# Side-chain substitutions in a minibinder for a Thermomonas DUF4158 protein

The target is a DUF4158 domain-containing protein from Thermomonas.

Target sequence: MLAVKRKQMAAIGEVQLRNNLADFLGRHVDGLSSLPLDRLDAELDAIIAYCRKAGLKSQRAVASYALACSLFGNQRVAGDPSIIGVLADRSSSQLDRALLIEMWTAAAYGDYRRTQGG

Starting binder sequence: SSELLGAAAQEFSDSGPDDLEYRIKYEVLQRFGDEAEAAGSAEEFNDVLRRYKRAAREEVERRRRQ

Backbone model:
Amino acid sequence: MLAVKRKQMAAIGEVQLRNNLADFLGRHVDGLSSLPLDRLDAELDAIIAYCRKAGLKSQRAVASYALACSLFGNQRVAGDPSIIGVLADRSSSQLDRALLIEMWTAAAYGDYRRTQGG
Amino acid sequence: SSELLGAAAQEFSDSGPDDLEYRIKYEVLQRFGDEAEAAGSAEEFNDVLRRYKRAAREEVERRRRQ
């Protein structure tokens, strides 16, 4: 009984995180709000599952990774040497990981804009 | 400047023991944003990250001594 109740509470927490991420990404990523909800939910579930495996646990860390993925694609982000290095550093806190991923995203996005605009 | 820098920090900012440290590190992060965007190679970017990590750690230590 206790194990079932804990499993149910964990599932509720995952749904809340997914909903918070969808709201966050909708404010920052053009076109995301036009996706069918079931497709968006599935993509966010995949990102959250990867984050859990990669050791991204806090909402800030997951959100920073999800934003990068939504802008550049899951494969590119997961394969980036700097991102791999950030996630491999076991001495880094959730806080440090979140901030470093955000710095990566800002740099990658600035580079993207330069190559498109100029 | 990047409109995306700190978006997760601002929108997922929660109360708690880590929130002050996060705010301090976020303030330091903003000082490095232009350099990070200007980095033309992974080596240059990793140098920016290293300098940011040092500056952020020092600033947290400095403010905790006050």

All structures and outcomes here come from computational prediction rather than measurement.

## The binder's N-terminal region and third helix

Would the binder bind better or worse after changing its loop residue Asp14 to Asn? Neither: predicted binding is similar, so the starting design remains the current lead. Both side chains only graze the target's Arg60, which suggests that the negative charge contributes little here.

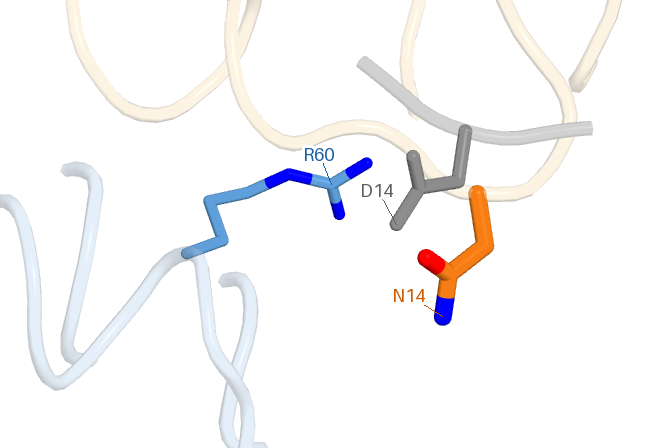
Asp14 to Asn, with the old side chain in gray, the new one in orange and the target's Arg60 in blue. Only one of the repeated predictions is pictured each time, with dashes for its possible hydrogen bonds; the description keeps to bonds found in a majority of the models.

Following Leu49 to Phe in the third helix, how does the binder compare with the current lead? It is predicted to bind comparably, and Leu49 stays. Leucine rests against the target's Met103, whereas the ring meets Val86 and Leu100, apparently trading one hydrophobic contact for others of similar worth.

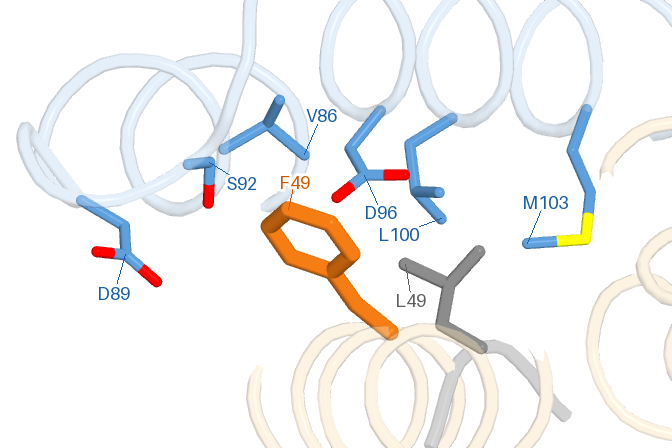
Leu49 to Phe, near the target's Val86, Leu100 and Met103.

Does pairing Ser2 to Val with Glu11 to Gly cost any binding? No, predicted binding holds, though neither substitution is kept. Position 2, in the opening loop, touches the target's Ala106 either way. In the first helix, glycine gives up contact with the target's Phe24, a salt bridge to Arg27 and a hydrogen bond to His28, so these seem dispensable in this design.

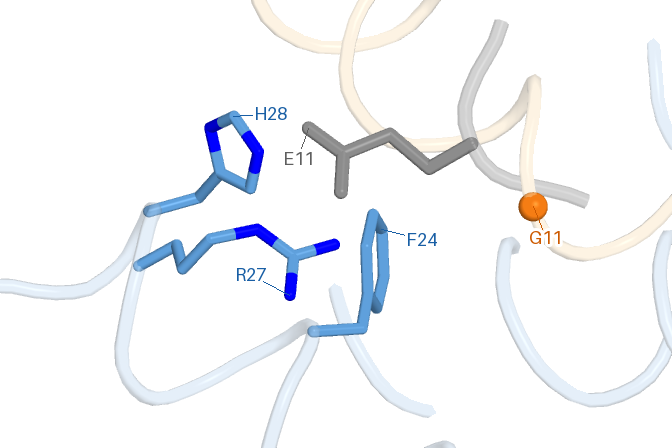
Glu11 to Gly, beside the target's Phe24, Arg27 and His28.

## The target's surfaces around Met103, Phe24 and Leu95

Would binding be better or worse with Ala36 to Ile in the second helix and Leu49 to Val in the third? Far better, by prediction, and this becomes the current lead. Alanine reaches only the target's Met103, while isoleucine also covers Ala106 and Ala107; Val49 keeps leucine's contact with Met103. Fuller coverage of this hydrophobic patch is a plausible cause, but the step does not separate the two substitutions.

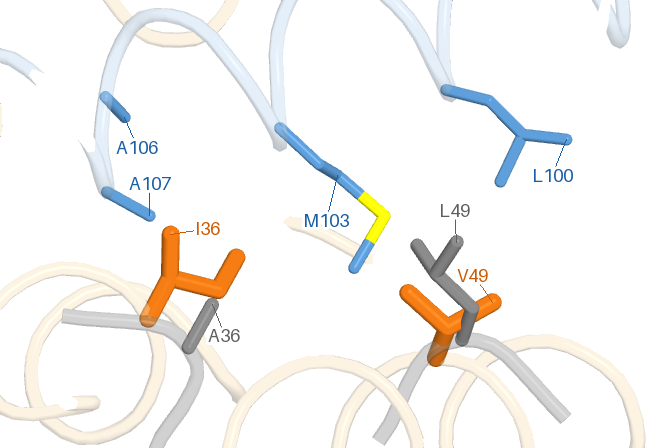
Ala36 to Ile and Leu49 to Val, with the target's Leu100, Met103, Ala106 and Ala107.

After Glu11 to Phe, how does the binder measure up? It is predicted to bind far worse, so Glu11 stays. The ring loses the polar links to the target's Arg27 and His28 and lies against Asn20 and Phe24. The binder's Phe12 already uses that surface, so crowding may be responsible.

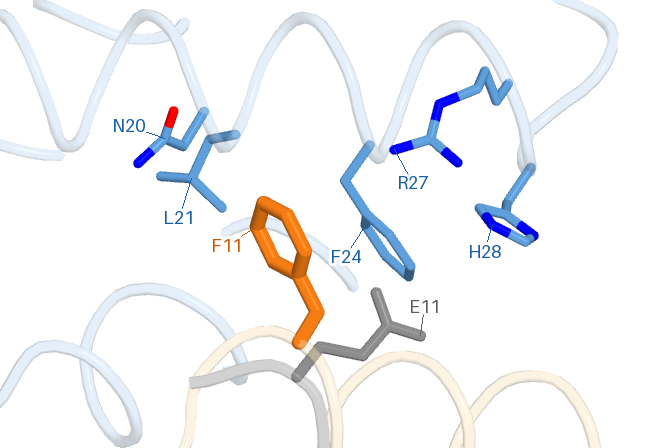
Glu11 to Phe, among the target's Asn20, Phe24, Arg27 and His28.

Does Tyr22 to Glu, in the second helix, cost anything? No, it gains predicted binding and is carried forward. Glutamate preserves tyrosine's contacts with the target's Arg60 and Leu95 and adds a salt bridge to Arg60. That pairing of opposite charges probably explains the gain.

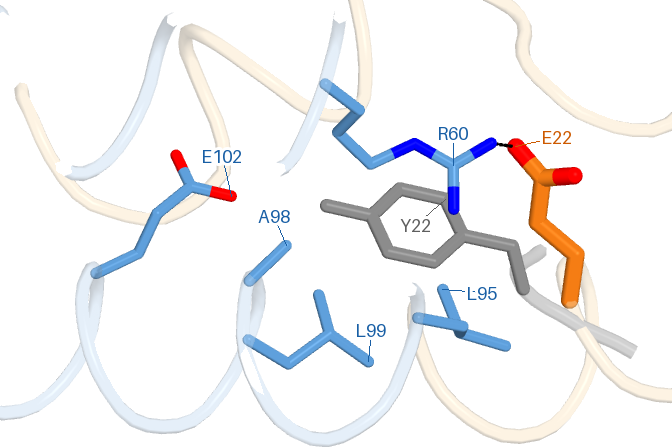
Tyr22 to Glu, near the target's Arg60 and Leu95.

Would Glu11 to Trp strengthen or weaken binding? It is predicted to weaken it greatly and is dropped. Tryptophan abandons the target's Arg27 and His28 and sits against Asn20, Leu21, Phe24 and Ala63. All are partners of the binder's Phe12, again suggesting competition for one site.

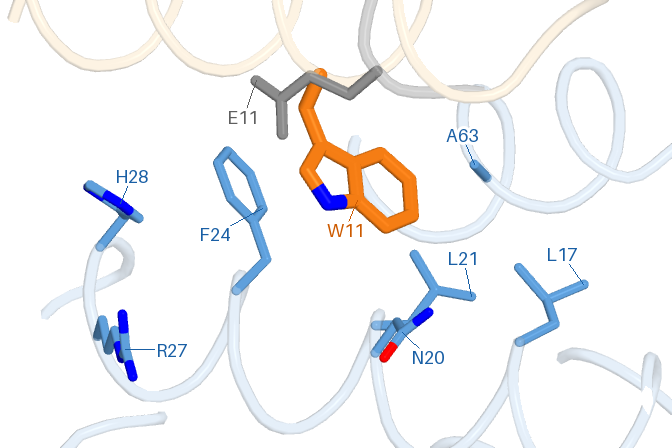
Glu11 to Trp, with the target's Asn20, Leu21, Phe24 and Ala63.

With Lys25 to Leu in the second helix, how does the binder compare? Its modelled binding is far worse, and Lys25 stays. Leucine touches the target's Leu95 and Leu99 but cannot form lysine's salt bridge with Asp96. Hydrophobic contact seems a poor replacement for that charge pair.

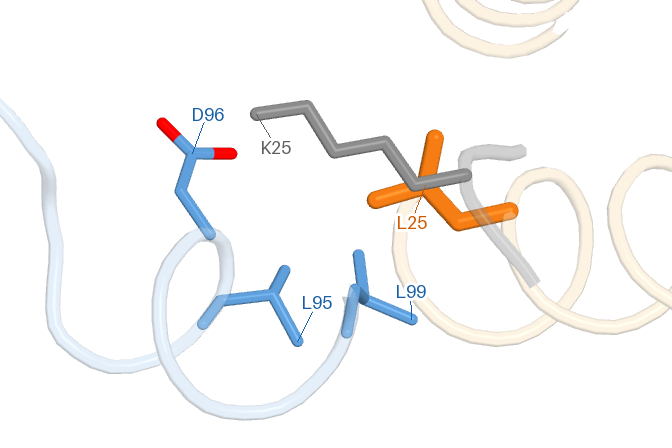
Lys25 to Leu, beside the target's Leu95, Asp96 and Leu99.

Is there a price for combining Ala38 to Trp, in the second helix, with Tyr52 to Leu, in the third? Yes, a large predicted loss, and neither is kept. In the current lead, Ala38 just brushes the target's Arg114 and Tyr52 lies against Met103. The variant cannot be placed reliably on the target, so contacts cannot explain the loss or assign it to either substitution.

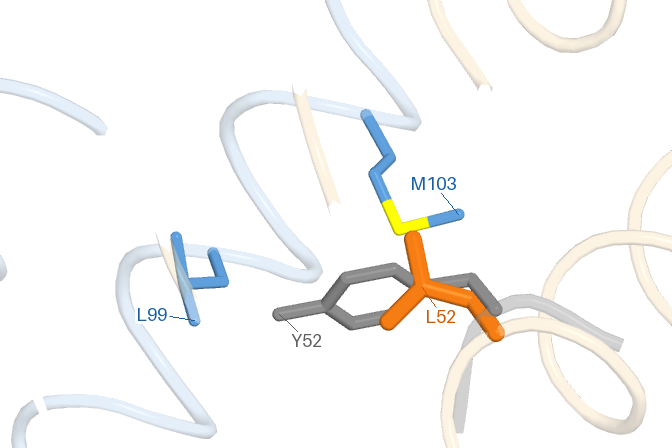
Tyr52 to Leu, with the target's Leu99 and Met103.

## Along the binder's first and second helices

Would the binder do better or worse after Glu11 to Pro? Worse, according to the prediction, so the current lead stands. Proline hardly reaches the target's Phe24 and Arg27, and the binder's nearby Ala8 shifts from the target's Ala63 and Ser64 to Phe24. Lacking a backbone amide hydrogen, proline may distort the first helix.

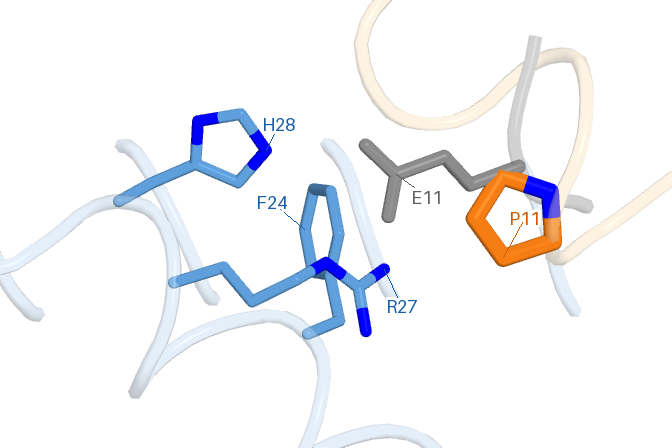
Glu11 to Pro, near the target's Phe24, Arg27 and His28.

Following Ala38 to Tyr, where does the binder stand? It is expected to bind comparably, and Ala38 stays. Tyrosine leans more fully on the target's Arg114, but the binder's Ala39 loses its backbone hydrogen bond to that residue. The two effects may cancel.

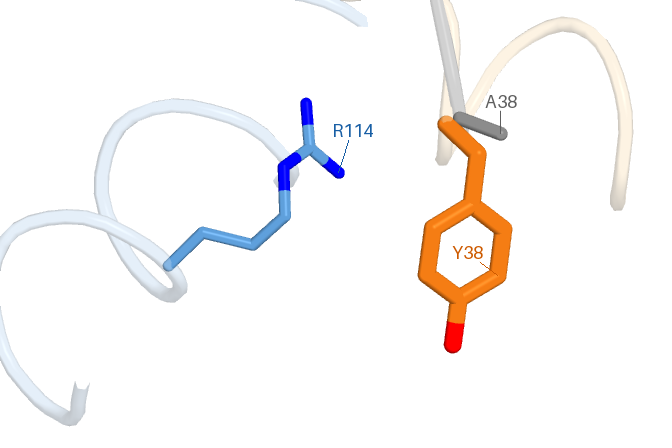
Ala38 to Tyr, beside the target's Arg114.

Does Leu29 to Glu, in the second helix, sacrifice any binding? Yes, predicted binding falls, so Leu29 stays. Leucine covers the target's Leu99 and Met103. Glutamate keeps only Met103 and brings a negative charge near the target's Glu102, so repulsion and reduced hydrophobic contact probably both contribute.

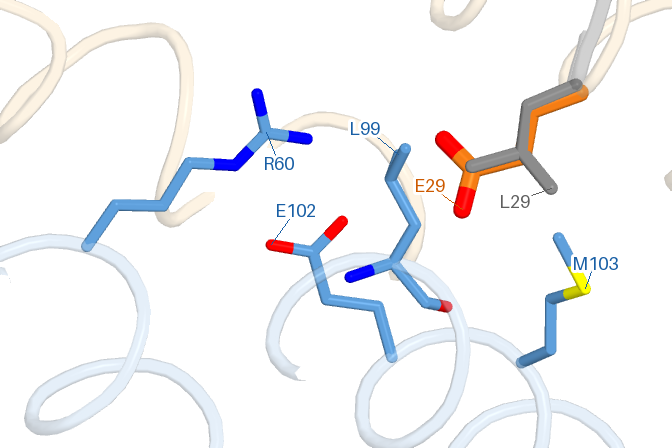
Leu29 to Glu, with the target's Leu99, Glu102 and Met103.

Would Ala7 to Ser, in the first helix, help or hurt? Neither: computed binding is similar, and Ala7 stays. Serine loses touch with the target's His28 but retains the Phe24 contact and the backbone hydrogen bond to Glu102. Either small side chain appears to fit.

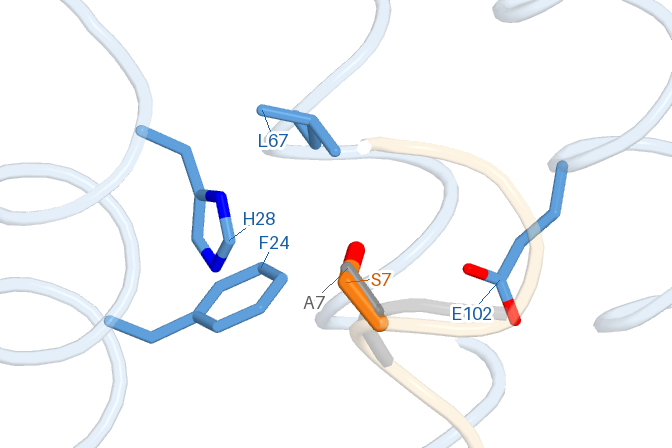
Ala7 to Ser, near the target's Phe24, His28 and Glu102.

How does a binder carrying both Glu11 to His and Phe12 to Asp compare with the current lead? It is predicted to bind far worse and is set aside. From its loop, Phe12 normally nestles among the target's Asn20, Leu21, Phe24, Gln59, Arg60 and Ala63. A short, charged aspartate would probably fill that site poorly, but the modelled complex is too uncertain to interpret, and the histidine may share responsibility.

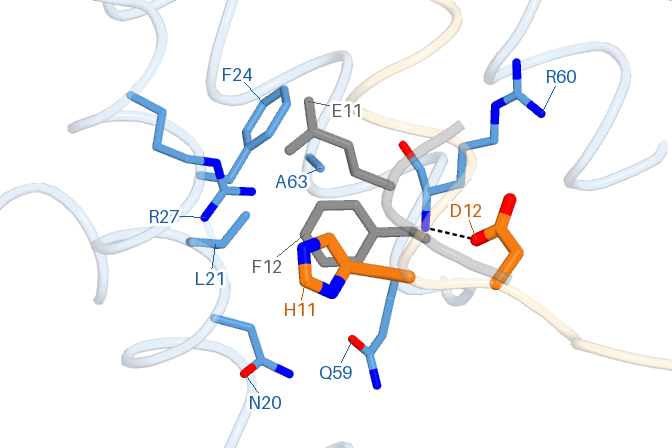
Glu11 to His and Phe12 to Asp, with the target's Leu21, Phe24, Arg27 and Arg60.

## The target's surfaces around Trp104 and Arg60

Does Tyr52 to Glu cost any binding? No, it holds in the prediction, although Tyr52 is retained. Glutamate still touches the target's Met103, suggesting that this third-helix position does not require an aromatic ring.

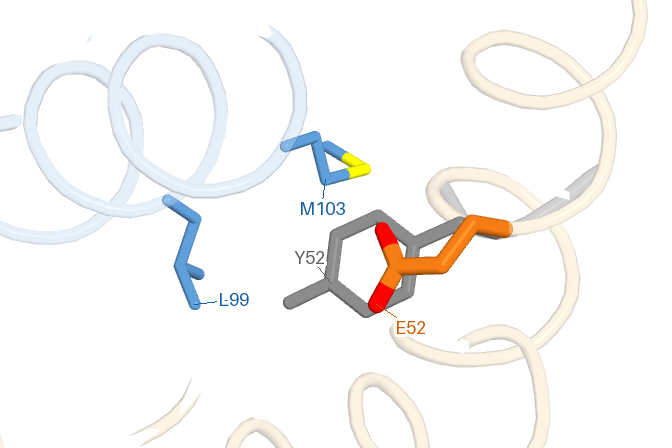
Tyr52 to Glu, beside the target's Leu99 and Met103.

Would binding rise or fall after Phe45 to Leu, also in the third helix? It is predicted to fall sharply, so Phe45 stays. The ring spans the target's Ser82, Met103, Trp104 and Ala107, while leucine reaches only the last two. The smaller side chain seems unable to cover this largely hydrophobic surface.

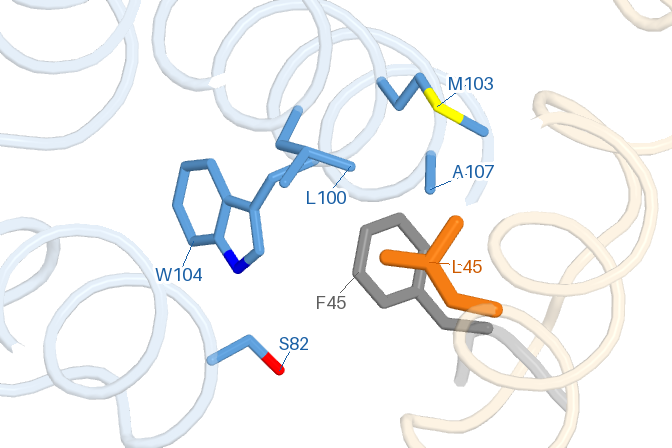
Phe45 to Leu, among the target's Ser82, Met103, Trp104 and Ala107.

Following Ala9 to Leu in the first helix and Lys25 to Met in the second, how does the binder fare? Its predicted binding is far worse, and both are discarded. Position 9 exchanges a backbone hydrogen bond to the target's Glu102 for packing against Phe24, Ala63, Ser64 and Glu102. Methionine touches the target's Leu95 and Asp96 without a salt bridge. This echoes Lys25 to Leu, though the added bulk at position 9 could also matter.

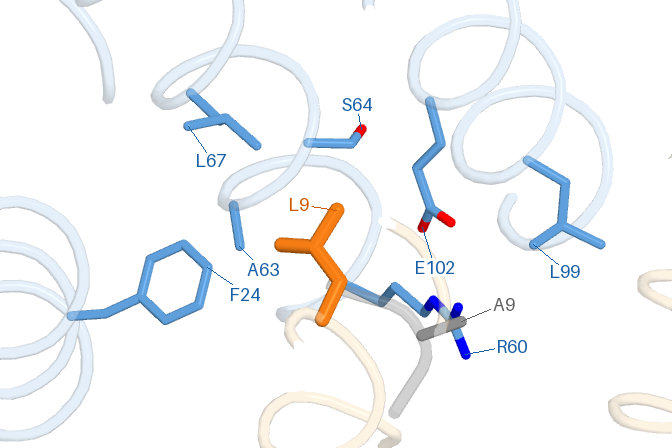
Ala9 to Leu, with the target's Phe24, Ala63, Ser64 and Glu102.

Does Tyr26 to Asp, in the second helix, give up any binding? No, predicted binding improves, and the substitution is kept. Tyrosine has no consistent target contact, whereas aspartate joins the binder's Glu22 in forming a salt bridge with the target's Arg60. This attraction appears to outweigh the loss of backbone hydrogen bonds from the binder's Gly6 and Ala7 to the target's Glu102.

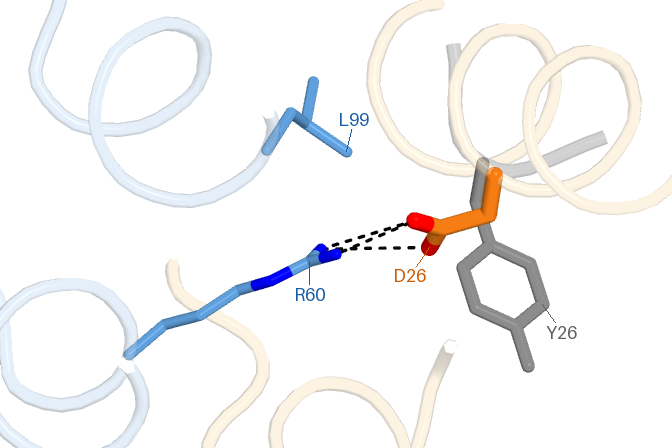
Tyr26 to Asp, near the target's Arg60 and Leu99.

## The whole interface

The best design of the series combines Tyr22 to Glu, Tyr26 to Asp, Ala36 to Ile and Leu49 to Val, and is predicted to bind far better than the start.

Its sequence: SSELLGAAAQEFSDSGPDDLEERIKDEVLQRFGDEIEAAGSAEEFNDVVRRYKRAAREEVERRRRQ

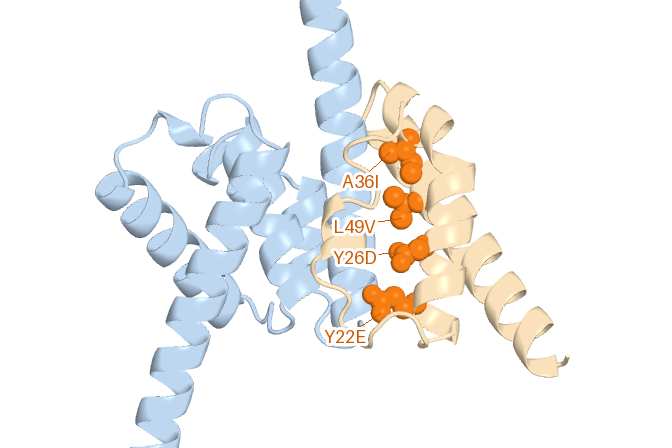
The final complex, with the target in pale blue, the binder in pale orange and side chains that differ from the start as orange spheres.

The predictions favor hydrophobic coverage of the target helix bearing Met103, Trp104 and Ala107. The binder supplies it through Leu29, the broad ring of Phe45, and the pair Ile36 and Val49. Its Phe12 fills a separate site around the target's Phe24, although no step tests that residue alone. Matched charges are also favored: acidic side chains at binder positions 22 and 26 for the target's Arg60, and lysine at 25 for the target's Asp96.

Binder positions 7, 14, 38 and 52 tolerate the single substitutions tried. The predictions argue against a bulky aromatic or proline at 11, an uncharged side chain at 25, an acid at 29 and shrinking Phe45 to leucine. They also disfavor combining Trp38 with Leu52, or His11 with Asp12.